The target, bacterial ribulose-phosphate 3-epimerase: MYVAPSLLSANFLNLEKDIKEIHEAGADLLHIDVMDGYFVPNFTFGPCVLENICKISPIPLDVHLMVNDVSKFVEFFKPLKPKFISFHVEIEKHPIRICEDLKKNGIHPAIVLNPHTPVSNIEHLLEFVDMVLLMSVNPGFGGQKFLPLVYQKIRTLREMIDKKNLKVFIEVDGGINGLNAPDLDEAGADILVAGNYIFSSQDYKTAINSLKCEF

The starting design, a 69-residue minibinder: SRRAHEEELARVKNRLARRIREHPGRSAEIFAEIERAFDELLEKFSDSPKMQRKARAARFELVDALPPN

The predicted pose of the binder on its target:
């Protein structure tokens, strides 16, 4: 299991310290929630912030675009060469074109589903992406309650990926902790995103290890 | 069985990592080798969801290690 701490829950007055500490604690990706205030009722990281994060981060960036204008925001972050850029299928009318552009730029394309969006809506996108992010809360802010409906979505998506013989990661974000991580692992998730669970903990290594499900 | 699968995954990963280091001008050829090797591993690991996830992670790390040419 890969673990991707969500920087949204970090101490913004000392991001470098928090990034260094979660790296030492075994974080695999750094999850960056980009919000435009239109797709979601919140506004977060711009390109100037991510430029500075890129300079100091030893952890690959996993950029999650929660934005109405996917094309414009891809152009903002594409020069930074994050490992992943994910965008919501509920808003982007030309997702294949976006994925092809990302691949041409050495960035792994990913698509995101809100809790209500059925996995069947992305059946024909799976061969164009390297990851699917399943939201287990409504996007926009942290601290929301985990939605168990995601378990069936993970199982269905895993079956679709395997039937097509594809190598696509399943990422899950929202309300994840040490209690639900084992069930997410069993359902077939590959990457777990957690914010407050990690950054409010007294020991980042213990919190991250509880999500890795390595026995 | 899982131990045997983990050892085979490690052998394949180490072999391909060496290929990448020794042949920095052959990224397209080595990418095809990675794809074939991991197609076979994923089929072989069809009875172990945890081994399939480990194999996908290893493939991903190898592809990212390829030079851009």
């Amino acid at each position: 299991m890969y673990v991707a701490p969500s920087l949204l829950s970090a101490n913004f007055l000392n991001l470098e310290k928090d990034i260094k500490e979660i790296h030492e604690a075994g974080a695999d990706l750094l999850h960056i929630d980009v919000m435009d205030g239109y797709f979601v009722p919140n506004f977060t990281f711009g390109p100037c912030v991510l430029e500075n994060i890129c300079k100091i981060s030893p952890i690959p960036l996993d950029v999650h675009l929660m934005v109405n204008d996917v094309s414009k925001f891809v152009e903002f972050f594409k020069p930074l060469k994050p490992k992943f850029i994910s965008f919501h299928v509920e808003i982007e009318k030309h997702p294949i074109r976006i994925c092809e552009d990302l691949k041409k730029n050495g960035i792994h394309p990913a698509i995101v589903l809100n809790p209500h969006t059925p996995v069947s809506n992305i059946e024909h996108l799976l061969e164009f992406v390297d990851m699917v992010l399943l939201m287990s809360v409504n996007p926009g802010f942290g601290g929301q309650k985990f939605l168990p409906l995601v378990y069936q979505k993970i199982r269905t998506l895993r079956e679709m990926i395997d039937k097509k013989n594809l190598k696509v990661f399943i990422e899950v974000d929202g309300g994840i902790n040490g209690l639900n991580a084992p069930d997410l692992d069993e359902a077939g998730a590959d990457i777990l995103v957690a914010g407050n669970y990690i950054f409010s903990s007294q020991d980042y290594k213990t919190a991250i290890n509880s999500l890795k499900c390595e026995f | 069985s899982r131990r045997a699968h983990e050892e085979e995954l490690a052998r394949v990963k180490n072999r391909l990592a060496r290929r990448i280091r020794e042949h920095p001008g052959r990224s397209a050829e080595i990418f095809a080798e990675i794809e074939r090797a991991f197609d076979e591993l994923l089929e072989k690991f069809s009875d172990s969801p945890k081994m399939q996830r480990k194999a996908r992670a290893a493939r991903f790390e190898l592809v990212d290690a390829l030079p851009p040419n």

The site combined an aromatic patch, formed by target Y2, F84, H108 and F169, with several charged groups: acidic D162, D185 and D190, and basic K83, R158 and K167. The binder laid its third helix across this surface, while its second helix reached the target loop bearing K167. All the structures and outcomes that follow are computed predictions, and none has been checked by experiment.

Each mutant was made from the best design so far, the incumbent, and compared with it.

## Mutant 1: R59->E

Binder R59, on the third helix, rested against target K167, placing two positive charges close together. With glutamate there, the design was predicted to bind much more tightly and became the incumbent.

E59 kept the packing and formed a salt bridge with K167, so turning repulsion into attraction probably explained the gain. It came even though binder E35 and D39 lost their own bridges to that lysine.

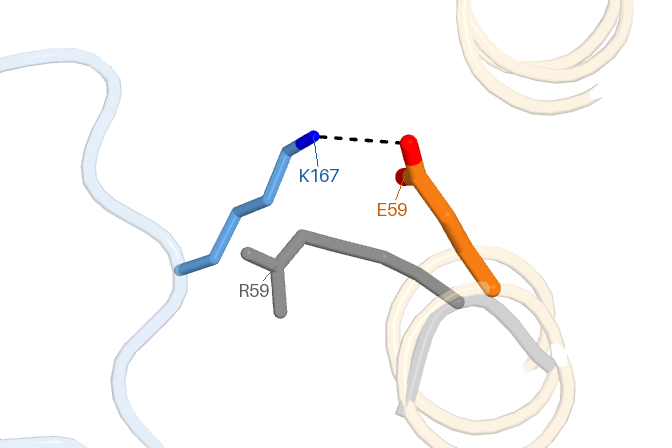
R59->E beside target K167, with the old side chain in gray, the new one in orange and target residues in blue. Throughout, dashed lines are the polar contacts of just the one model drawn; the text follows the consensus of the predictions, so the two can differ.

## Mutant 2: K54->L/R56->T

Both replacements involved salt bridges from the third helix: binder K54 paired with target E214, and R56 with target D162. The mutant was predicted to bind far more weakly and was dropped.

No reliable bound structure emerged. Removing two charge pairs at once may have been too costly, but neither replacement could be blamed individually.

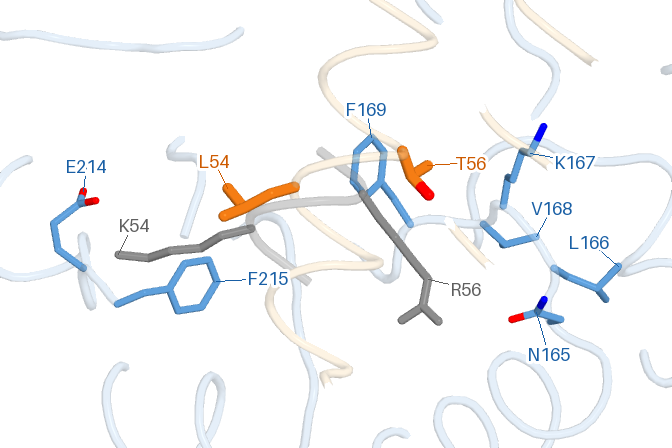
K54->L/R56->T with target residues including K167, F169, E214 and F215.

## Mutant 3: F60->H/N69->Q

Binder F60, on the third helix, nestled against target F84, H108, D130 and F169, whereas N69, at the binder's tail, had no lasting contact. Predicted binding was much weaker, and the incumbent stayed.

The mutant could not be placed with confidence. F60->H was the likelier cause, since a smaller, more polar ring should cover an aromatic patch less well, though it was not tested alone.

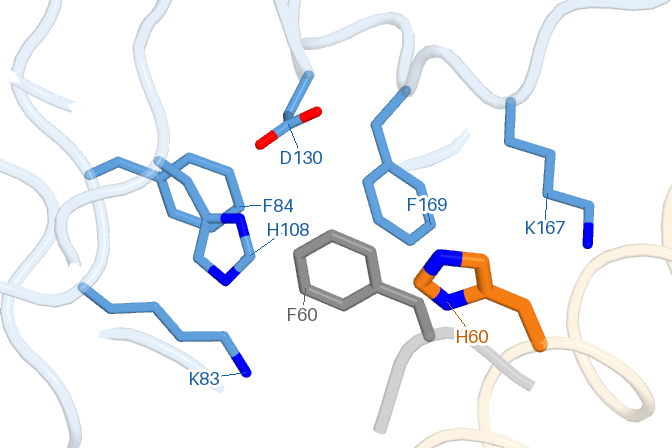
F60->H among target K83, F84, H108, D130, K167 and F169.

## Mutant 4: K50->F/D64->E

Early in the third helix, binder K50 formed a salt bridge with target D185 and a hydrogen bond to the backbone of C213. Near the other end, binder D64 paired with target K83 and hydrogen-bonded to H108. This combination was predicted to bind far more weakly and was set aside.

Its binding geometry was uncertain. Phenylalanine cannot supply lysine's polar bonds, and glutamate's extra carbon may have misplaced an otherwise suitable charge.

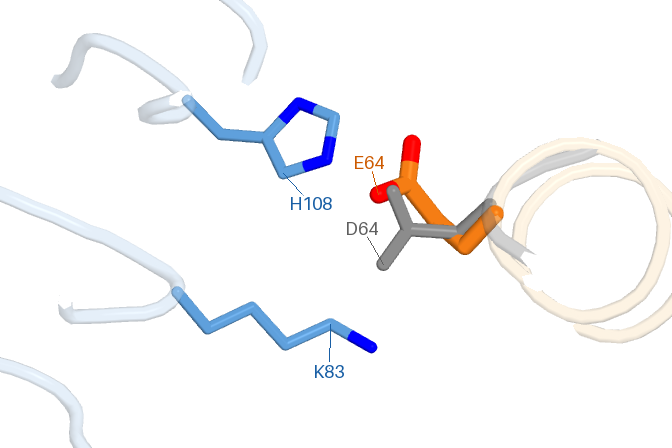
D64->E near target K83 and H108, with the mutant laid onto the incumbent's pose.

## Mutant 5: E59->L

Binder E59 both lay against target K167 and formed a salt bridge with it. The leucine version was predicted to bind more weakly, so glutamate remained.

L59 still touched K167 but offered no opposite charge. This suggested that glutamate contributed an attraction of its own, beyond relieving arginine's repulsion.

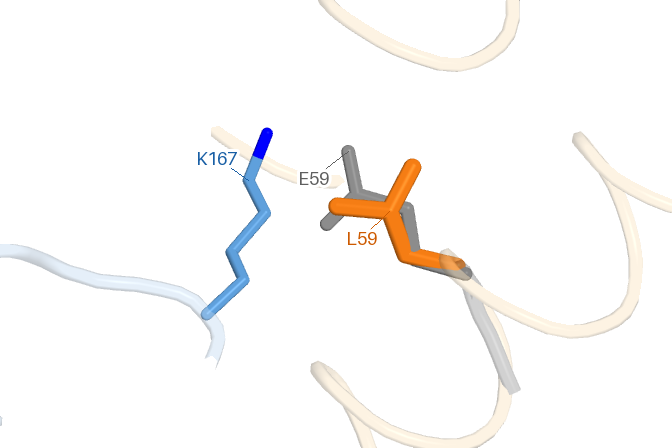
E59->L next to target K167.

## Mutant 6: R53->N/K54->Y

Binder R53, on the third helix, bridged target D185 and D190 and hydrogen-bonded to the D185 backbone, despite lying near positive R158. Its neighbor K54 paired with target E214. Much weaker binding was predicted, and neither replacement was kept.

There was no dependable complex to inspect. Short, neutral asparagine seemed unlikely to span two acids as arginine had, and tyrosine removed another positive charge.

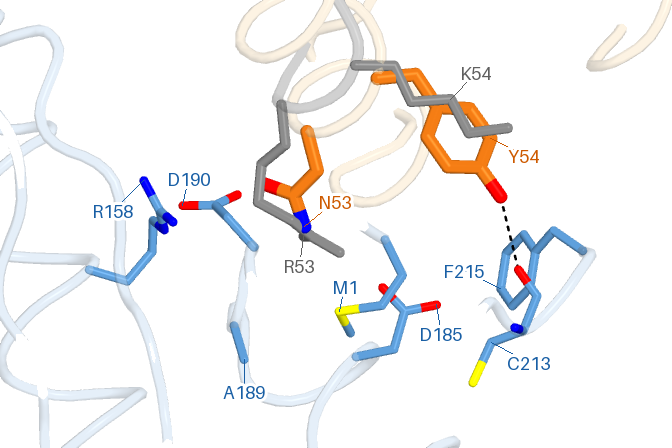
R53->N/K54->Y with target residues including R158, D185, D190 and F215.

## Mutant 7: K50->E/F60->R

Binder K50 was the partner of target D185, and F60 covered the target's aromatic patch. The incumbent held, as this mutant was predicted to bind far more weakly.

No convincing pose was found. Glutamate could have repelled D185, while arginine would have pushed a charge into a largely nonpolar contact. Either might have sufficed.

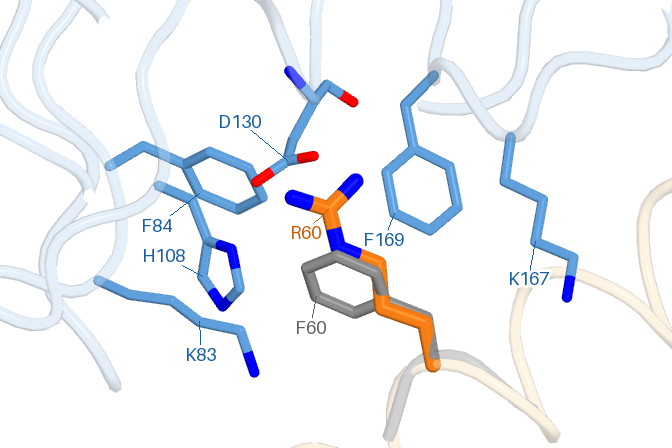
F60->R laid onto the incumbent's pose, near target residues including F84, H108, D130 and F169.

## Mutant 8: E35->V/R56->T

Binder E35, on the second helix, no longer had a steady partner, while R56 formed a salt bridge with target D162. The pair was predicted to bind more tightly, and both replacements were carried forward.

The binder shifted on the target. T56 settled against target K167 and F169, and binder D39 and L42 engaged K167, although R53 lost its bonds to target D185. V35 made no lasting contact. Compact threonine may have allowed a closer fit, but the credit could not be divided. Its presence here also hinted that mutant 2 had suffered from K54->L, or from that particular combination.

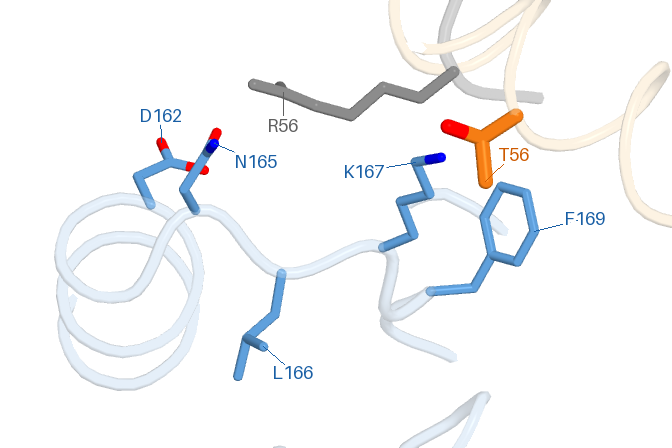
R56->T with target D162, N165, L166, K167 and F169.

## Mutant 9: R53->H/E59->Y

Binder R53 now leaned on target R158 and paired with D190, while E59 still bridged to target K167. Replacing both gave far weaker predicted binding, and the mutant was discarded.

H53 touched target Y2 and hydrogen-bonded to D190, and Y59 lay against K167. Two salt bridges had given way to neutral contacts, a plausible cost that could not be assigned to one position.

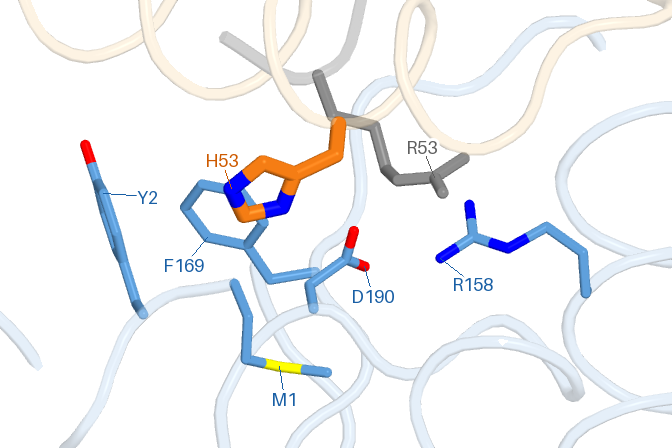
R53->H with target M1, Y2, R158, F169 and D190.

## Mutant 10: A57->R/F60->H

Binder A57 tucked its methyl group against target Y2 and F169. One helical turn along, F60 contacted target H108, D130 and F169. The mutant was predicted to bind much more weakly, leaving the incumbent in place.

Its placement was unresolved. Arginine was probably too bulky for alanine's space, and histidine at position 60 had now appeared in two large losses.

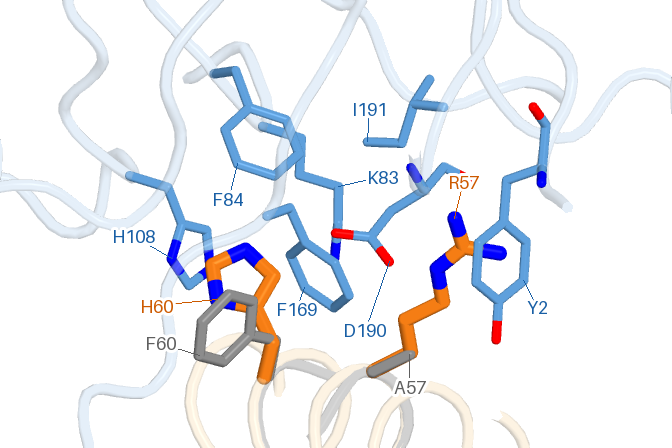
A57->R/F60->H laid onto the incumbent's pose, with target residues including Y2, H108, F169 and D190.

## Mutant 11: A57->H/F60->N

The same two binder residues, which shared target F169 as a partner, became histidine and asparagine. Binding was predicted to be far weaker, and the pair was not retained.

Without a trustworthy structure, the reason could only be inferred: a ring at 57 may have crowded target Y2, while a small amide at 60 gave up hydrophobic surface.

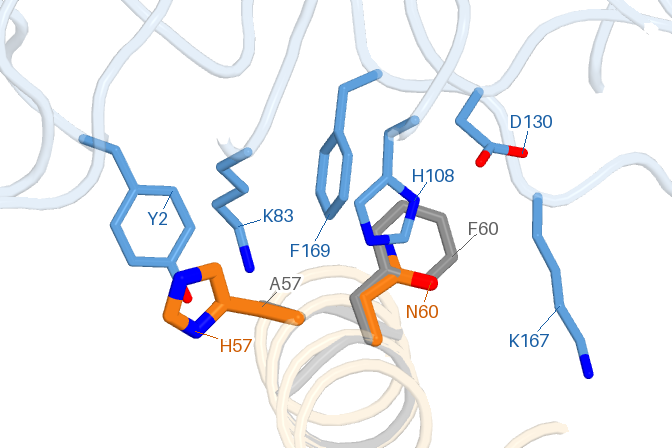
A57->H/F60->N overlaid on the incumbent's pose, with target residues including Y2, H108, D130 and F169.

## Mutant 12: D39->Y/K50->H

Binder D39, on the second helix, formed a salt bridge with target K167, as K50 did with target D185. This mutant was predicted to bind much more weakly and went no further.

It had no well-defined bound position. Tyrosine is neutral and histidine mostly so, making the loss of one or both charge pairs a reasonable explanation.

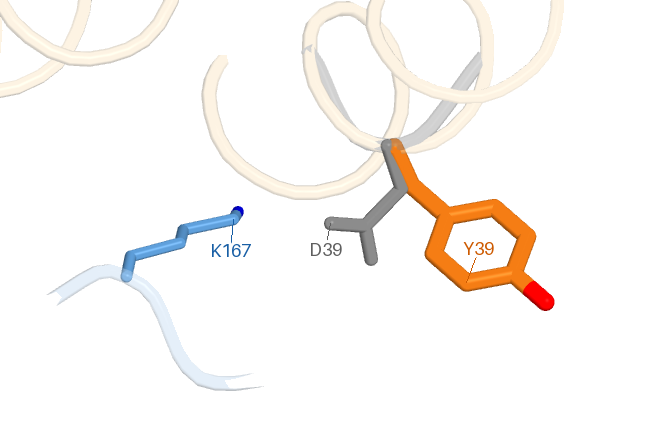
D39->Y beside target K167, with the mutant laid onto the incumbent's pose.

## Mutant 13: A57->G/F60->L

Both replacements shrank binder side chains on the aromatic patch, A57 against target Y2 and F169, and F60 against H108, D130 and F169. The prediction was for far weaker binding, so the incumbent was unchanged.

The complex could not be modelled reliably. Glycine removes a packing methyl and tends to destabilize helices, and leucine lacks a flat ring; both may have contributed.

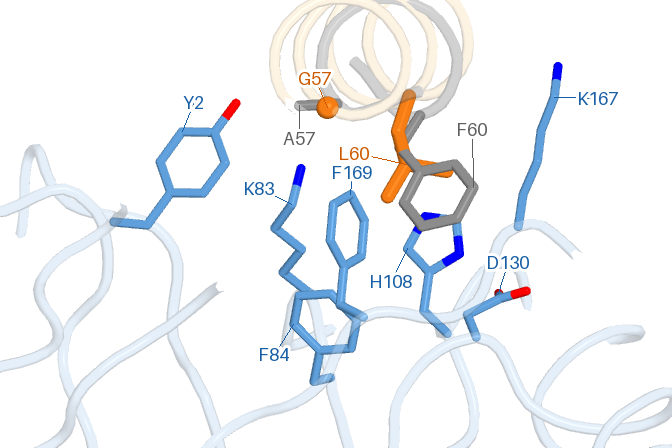
A57->G/F60->L with target residues including Y2, F84, H108 and F169.

## Mutant 14: Q52->K/E59->Y

Binder Q52, on the third helix, had no regular contact with the target, and E59 held its salt bridge to target K167. Predicted to bind more tightly, this mutant became the incumbent.

The pose shifted, and K52 hydrogen-bonded to target N165 and the backbone of D162. Y59 lay against K167 without a salt bridge. The second helix also gained contacts, binder F38 with target K167, and binder L42 and E43 with target N165. This broader grip plausibly outweighed the lost charge pair, though neither replacement was isolated. In hindsight, R53->H looked the likelier problem in mutant 9.

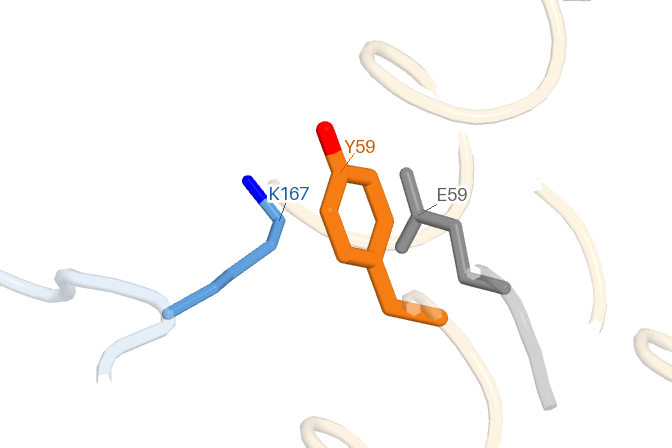
E59->Y against target K167.

## Mutant 15: F60->V

Binder F60 now touched target H108, D130, K167 and F169. With valine in its place, the design was predicted to bind more weakly, and phenylalanine was kept.

V60 still met H108 and F169 but no longer reached D130 or K167. This single replacement suggested that the position needed size as well as hydrophobicity.

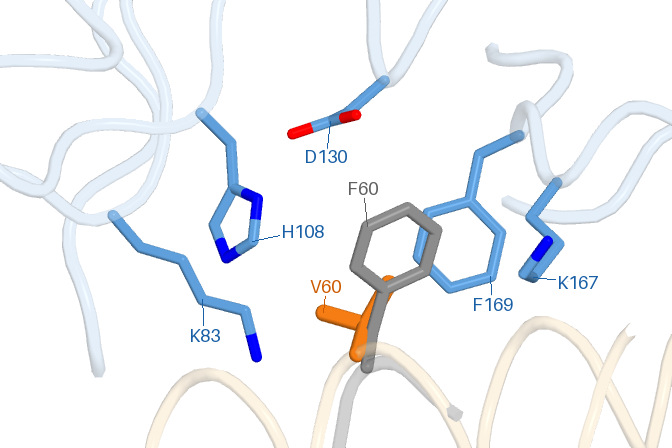
F60->V among target K83, H108, D130, K167 and F169.

## The resulting design

The best design was mutant 14, which differed from the start by E35->V/Q52->K/R56->T/R59->Y. It was predicted to bind much more tightly than the start, with a confidently modelled interface.

Its sequence: SRRAHEEELARVKNRLARRIREHPGRSAEIFAEIVRAFDELLEKFSDSPKMKRKATAAYFELVDALPPN

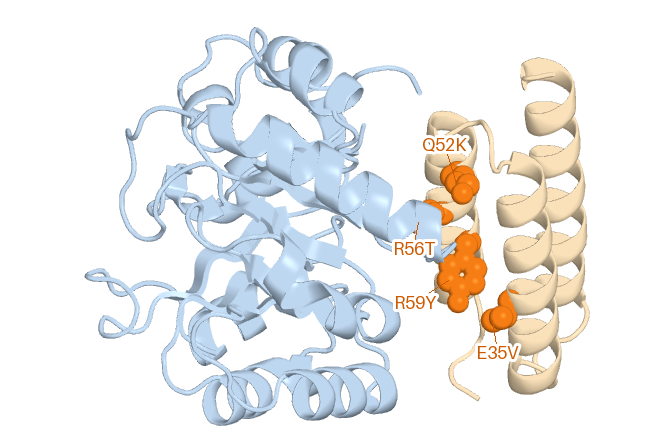
The final complex, with the target in pale blue, the binder in pale orange and side chains that differ from the start as orange spheres.

## What this target wants

At the center, the predictions favored a large aromatic ring at binder position 60 against target H108 and F169, with small A57 and compact T56 alongside. Every mutant that replaced F60 lost ground, although A57 was only ever changed together with it.

Around target K167, they favored acidic binder D39 and packing from F38, L42 and position 59. Glutamate at 59 outperformed arginine and leucine, and tyrosine served when accompanied by K52, which reached target D162 and N165.

Toward the edges, they favored keeping binder K50 and R53 facing target D185 and D190, binder K54 near the target's C-terminus, and binder D64 beside target K83 and H108, though that evidence came from paired replacements. They argued against a positive charge at 59, a smaller or polar side chain at 60, and stripping the basic residues from the start of the third helix.